# Side-chain preferences of a minibinder against an RND transporter

The binder covers a surface made mostly of β-strands and their adjoining loops on an RND transporter sequence from Alphaproteobacteria, possibly a single domain of the protein. The binder itself is a helical miniprotein of 94 residues. All structures and effects on binding described here are computed predictions, and none has been measured.

Target sequence: MKYLITLAFAMFTATAQAESHADAAAVEMSSGTITKVDSQWNRLTIDHGPLVNLDMEAMTMVFEVADPAMIEGLAEGQEIEFLADRVKGKLTVTEIAAE

Starting binder: SERRKEIRKEVKDFVNALKKILESDDKKAANRVRKIYEDNQDKSPEELFNKFLNDPVVKKKVKEKGGVDLDKLGKILDKQGGDQFSYYLSLLDQ

Substitutions always refer to the binder. Each trial is built on and compared with the reference, the best design so far, which changes only when a variant ranks higher.

## Helix 6 and the loop before helix 3

Trial 1, K79D/D83E/D93L, ranks far lower and yields no reliable complex. In the reference, binder K79 lies against target R86, binder D83 forms a salt bridge with that arginine, and binder D93 pairs with target R43. All three charged side chains change together, so the loss cannot be assigned to one.

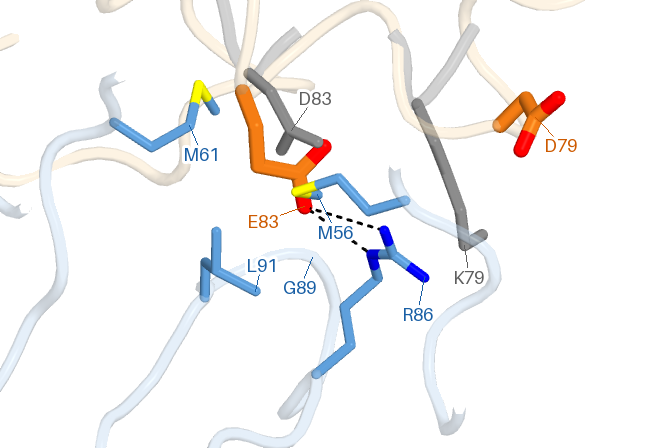
D83E and K79D near target M61, R86 and L91, with old side chains gray, new ones orange and target residues blue. Dashes in these pictures mark polar contacts in a single prediction; the description keeps to bonds found in a majority of the models.

With K43M/Y87I, trial 2 also falls far below the reference, and its placement is uncertain. Binder K43 only grazes target K90, whereas binder Y87 covers target T60, M61 and V62. Isoleucine may fit that strand poorly, although it is not tested alone.

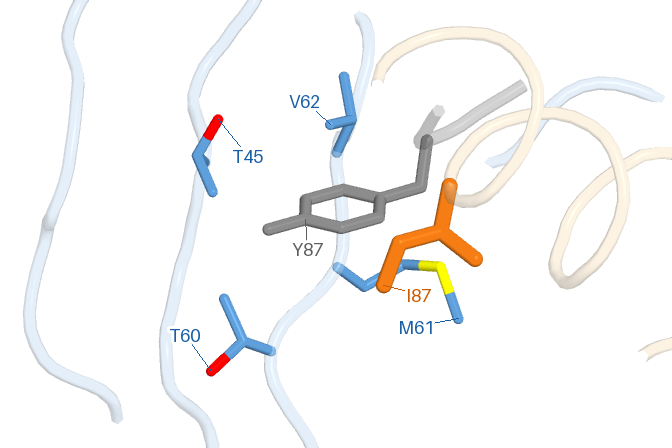
Y87I beside target T45, T60, M61 and V62.

In trial 3, K59S/D93E/Q94D, the modelled interface deteriorates sharply. Binder position 59 has no stable contact in either form, and 94 remains peripheral. Binder E93 keeps the salt bridge to target R43 but approaches target D38, so repulsion may contribute. Binder Y87 also loses contact with target V62.

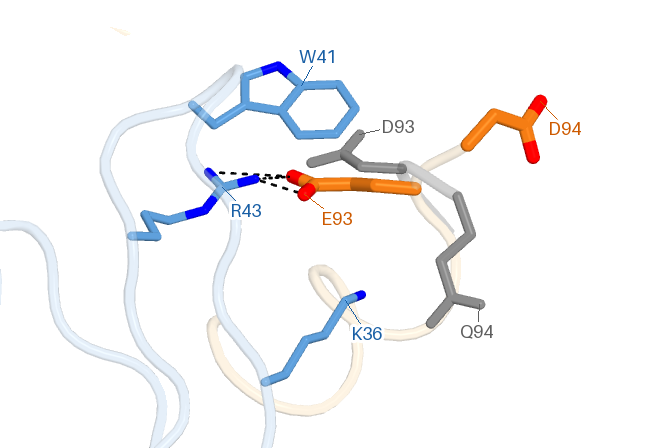
D93E and Q94D near target K36, W41 and R43.

Trial 4, P45Q/D83A, ranks much lower, with no dependable binding geometry. Binder P45, in helix 3, originally rests on target K90, while D83 lies against target M61 and L91. Alanine cannot maintain the salt bridge to target R86, a plausible cost that is not separated from the proline's removal.

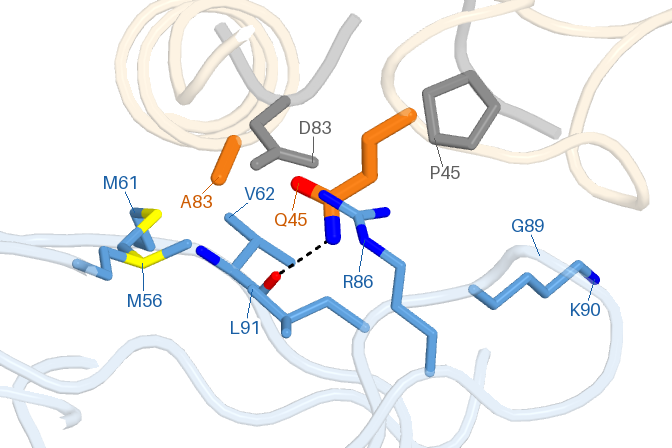
D83A and P45Q with target M61, R86, K90 and L91.

## The surface around target R43 and V62

Trial 5, S86F, ranks higher and becomes the reference. The serine scarcely reaches target V62, but phenylalanine packs against both V62 and R43, probably because a broad ring suits a valine and the flat face of an arginine. Binder Q41 gains contact with target W41 and a hydrogen bond to R43. Binder D93 loses its salt bridge to R43, which thus appears dispensable here.

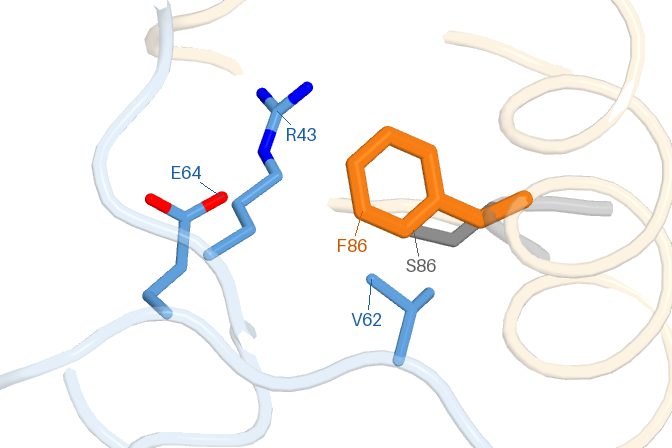
S86F beside target R43, V62 and E64.

R4K/Q41Y ranks lower in trial 6. In helix 1, lysine preserves the salt bridge to target E57. Binder Y41 retains a backbone hydrogen bond to target K90 but loses the glutamine's contacts with W41 and R43, and the binder shifts. These losses suggest that the slimmer amide fits the loop better.

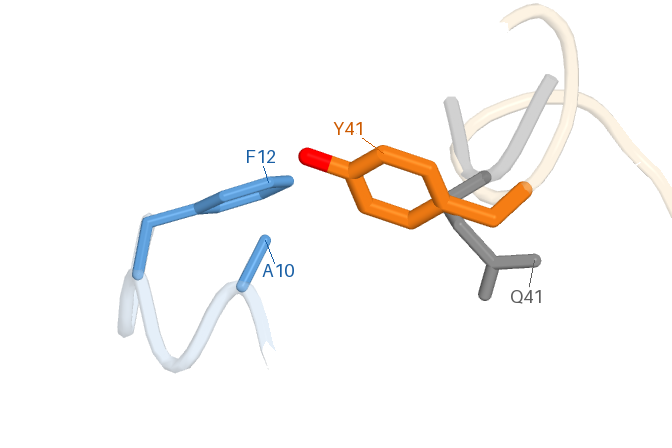
Q41Y, with the old binder overlaid on the new pose and target A10 and F12 drawn.

The modelled interface improves with P45N/Y87T in trial 7, and both substitutions are carried forward. Unlike proline, binder N45 can donate hydrogen bonds: its backbone bonds to that of target G89, and it also bonds to K90. Binder T87 gives up packing on target T45 and T60 but hydrogen-bonds to the V62 backbone. Either substitution could account for the gain.

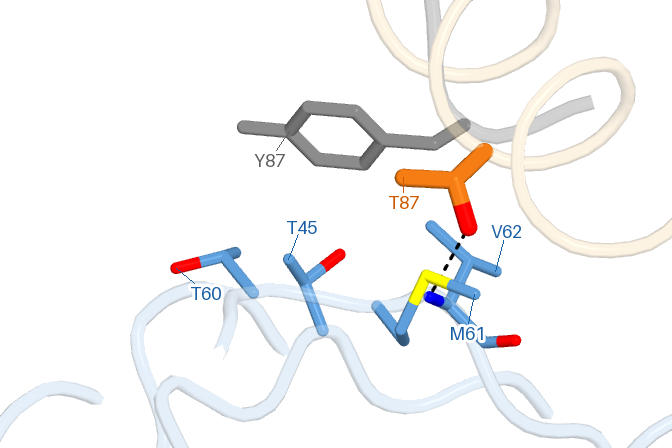
Y87T against target T45, T60, M61 and V62.

Trial 8, F86A, ranks far lower. The ring's packing on target R43, V62 and K90 shrinks to a marginal touch on V62, and binder K43 and N45 lose hydrogen bonds to K90. This isolated change suggests that the ring both fills space and steadies neighbouring contacts.

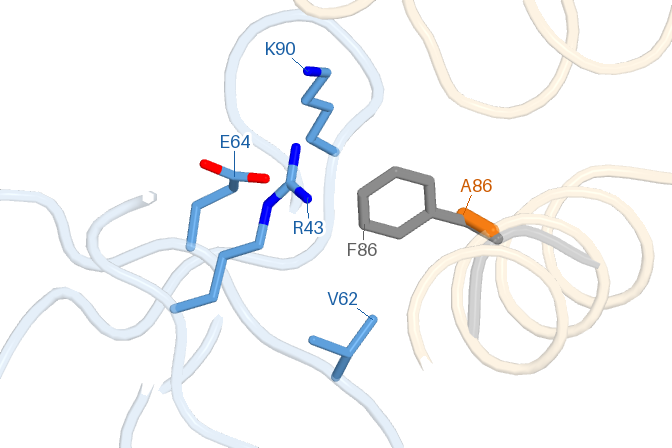
F86A with target R43, V62, E64 and K90.

## The C-terminus and the target's T60–V62 strand

Q94N leaves the ranking essentially unchanged in trial 9 and is not retained. The shorter amide loses the glutamine's packing and hydrogen bond with target K36, so this terminal contact seems to contribute little.

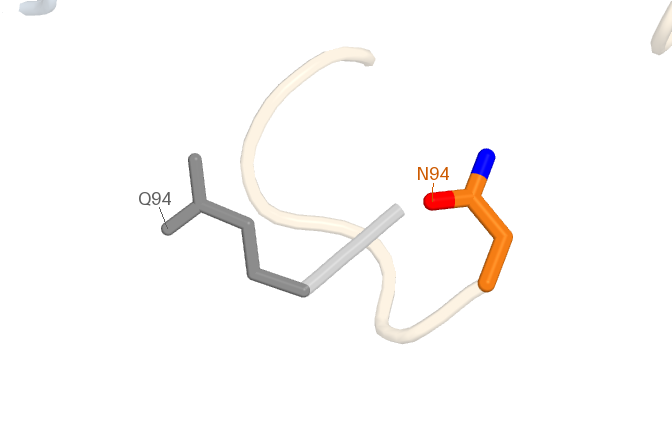
Q94N, with the old binder overlaid on the new pose and no target residue close enough to draw.

Trial 10, S44Q/T87D, ranks far lower and leaves the docking unresolved. Binder S44 sits against target G89, where glutamine may be too large. At binder position 87, aspartate would bring a charge to the nonpolar side chains of target M61 and V62. Either could be responsible.

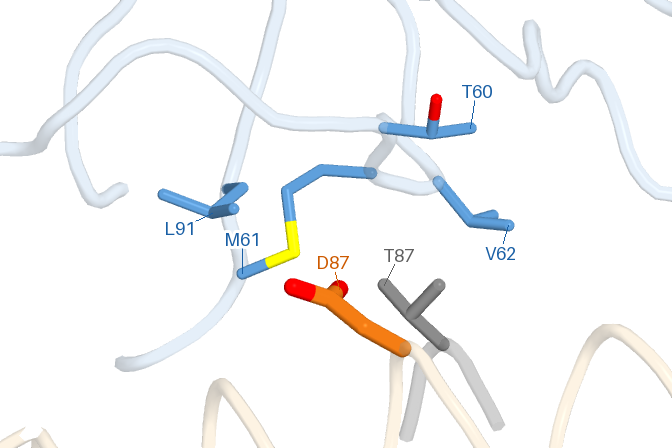
T87D, overlaid on the earlier design's pose, near target T60, M61, V62 and L91.

In trial 11, D42N/G82L/T87Y ranks higher and becomes the reference. Binder N42 hydrogen-bonds to target R43, where the aspartate made no lasting contact, and the restored tyrosine spans target T60, M61 and V62. Binder position 82 remains outside the interface, though leucine could stabilize helix 6 relative to glycine. Binder R4 also gains a salt bridge and a hydrogen bond with target D55. The individual contributions are unresolved.

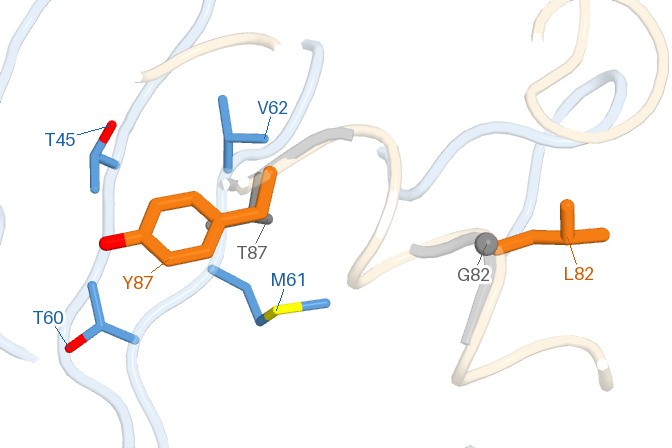
T87Y and G82L, with target T45, T60, M61 and V62.

## The target's L54–E57 segment and R86–K90 turn

The modelled interface deteriorates greatly with R8M/N45D in trial 12. Methionine forfeits binder R8's salt bridge to target E57, and binder R4 disengages from D55. Binder D45 forms a salt bridge with target K90 and keeps the bond between backbones at G89, but loses asparagine's additional hydrogen bond there. The new charge pair apparently cannot offset these losses.

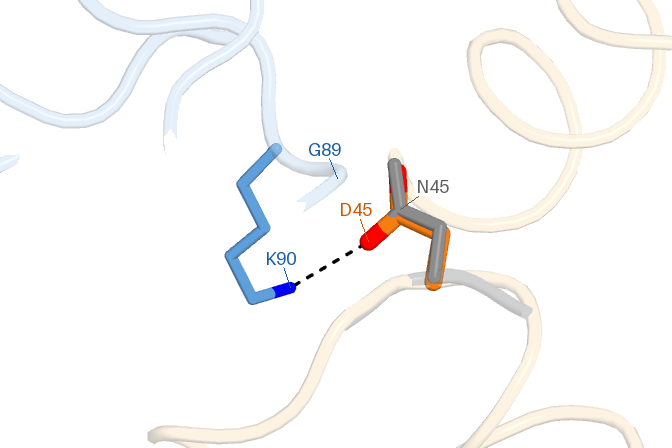
N45D beside target G89 and K90.

Trial 13, Q80N/F86A, ranks much lower. Binder Q80 hydrogen-bonds to the backbone of target L54 and D55 and lies against M56, whereas the shorter asparagine bonds to target R86 instead. Alanine again removes the ring's packing. Since F86A was very costly alone, the effect of Q80N is unclear.

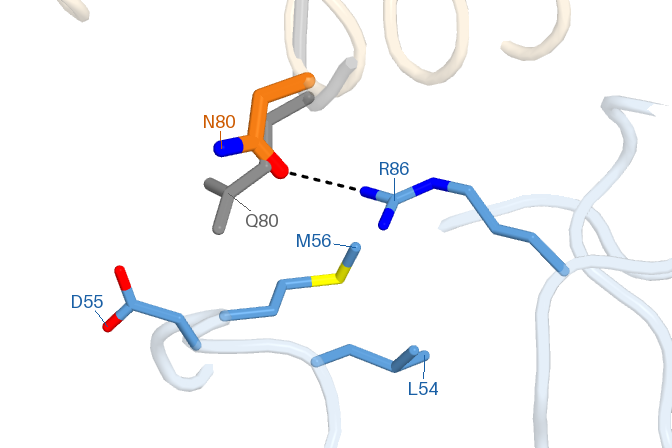
Q80N with target L54, D55, M56 and R86.

K79F/Q94D, in trial 14, ranks about level with the reference and is not adopted. Phenylalanine packs on target R86 as lysine did, and binder D94 exchanges a hydrogen bond with target K36 for a salt bridge. Both positions seem tolerant, unless their effects cancel.

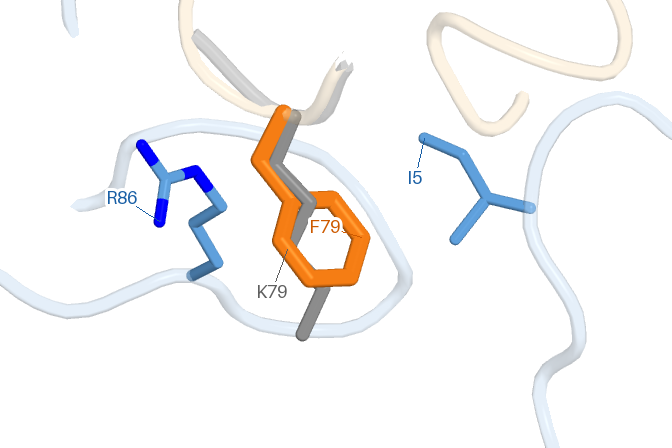
K79F, with the old binder overlaid on the new pose and target I5 and R86 drawn.

Trial 15, R4A/Q80R/D93V, ranks lower. Alanine removes binder R4's bonds to target D55. Binder R80 still contacts target M56 and the D55 backbone but loses the bond to L54, while position 93 had only brushed target W41. A looser hold on the L54–E57 segment is the likely explanation.

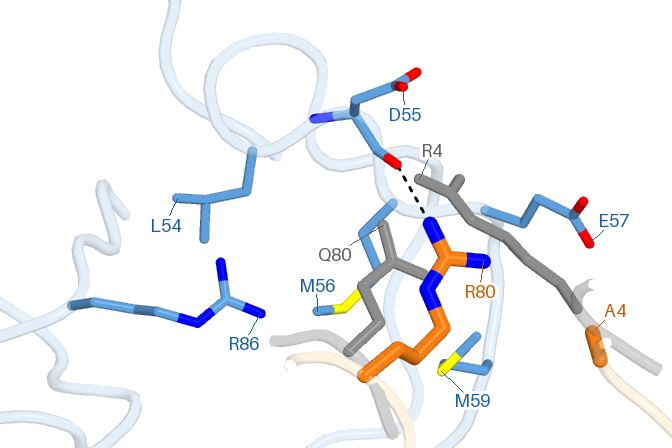
Q80R and R4A near target L54, D55, M56 and E57.

## The middle of helix 6

With F86W, trial 16 ranks about the same, so phenylalanine stays. Tryptophan covers the same target residues, R43, V62 and K90, suggesting that either ring is large enough. Binder R4 loses its bonds to target D55 without an evident penalty, which cautions against treating them as essential.

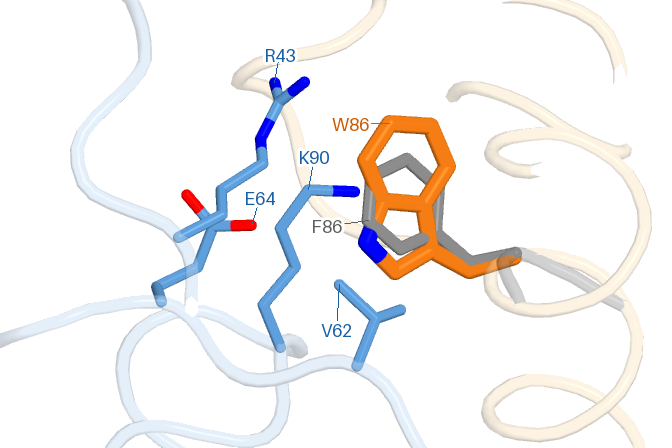
F86W beside target R43, V62, E64 and K90.

The modelled interface deteriorates in trial 17, N42R/Q80E/Y87W. Binder R42 rests on target W41 instead of bonding to R43. Binder E80 still touches target M56 but loses the backbone hydrogen bonds, as expected if they require an amide donor. Binder W87 extends the tyrosine's packing to target T45, apparently without compensating.

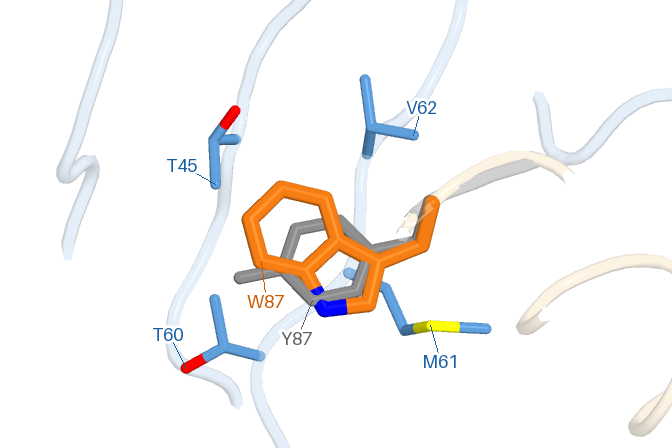
Y87W against target T45, T60, M61 and V62.

Trial 18, Q80I, ranks far lower and gives no trustworthy pose. Isoleucine's side chain cannot reproduce glutamine's hydrogen bonds to the backbone of target L54 and D55. Made alone, this substitution suggests that nonpolar bulk beside target M56 is insufficient.

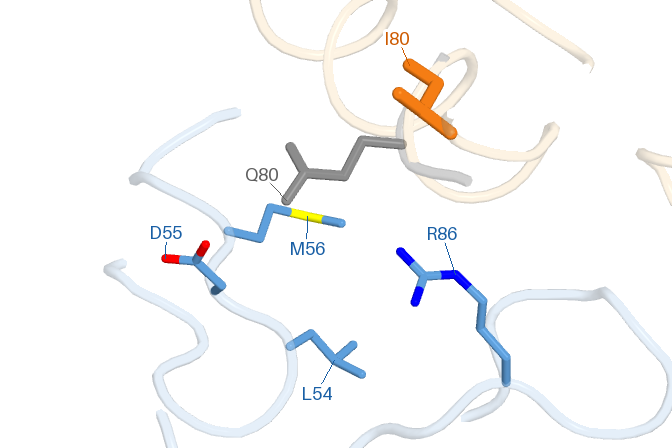
Q80I, overlaid on the earlier design's pose, with target L54, D55, M56 and R86.

## The interface as a whole

The best design is that of trial 11, which differs from the start by D42N/P45N/G82L/S86F. It ranks far higher than the starting binder, and its interface is predicted with confidence.

Final binder: SERRKEIRKEVKDFVNALKKILESDDKKAANRVRKIYEDNQNKSNEELFNKFLNDPVVKKKVKEKGGVDLDKLGKILDKQGLDQFFYYLSLLDQ

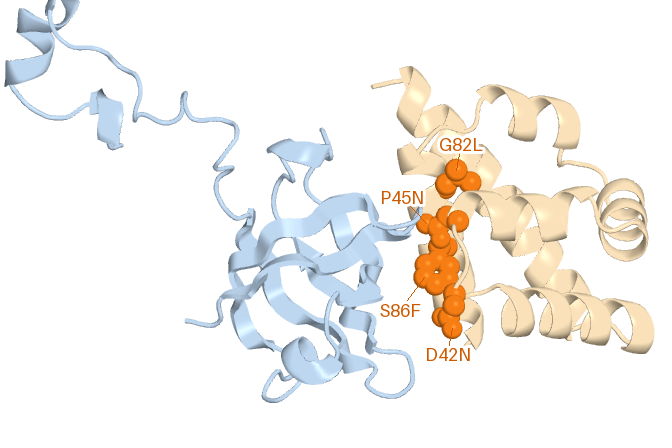
The final complex, with the target pale blue, the binder pale orange and side chains that differ from the start as orange spheres.

The predictions most clearly favor two features of binder helix 6: an aromatic ring at 86, against target R43, V62 and K90, and glutamine at 80, bonding to the target's L54–D55 backbone. Small residues at 86 and isoleucine at 80 are best avoided.

The remaining preferences rest on combined substitutions and are less certain. On the binder, they favor aspartate at 83 opposite target R86, and tyrosine or threonine at 87 on the M61–V62 strand. Neutral amides at binder 41, 42 and 45 suit target R43, G89 and K90, while arginines at binder 4 and 8 complement target D55 and E57. Binder positions 79 and 94 appear more permissive. Variants that add acidic side chains at binder 45, 80 or 87, or enlarge the acid at 93 near target D38, all rank lower in the predictions.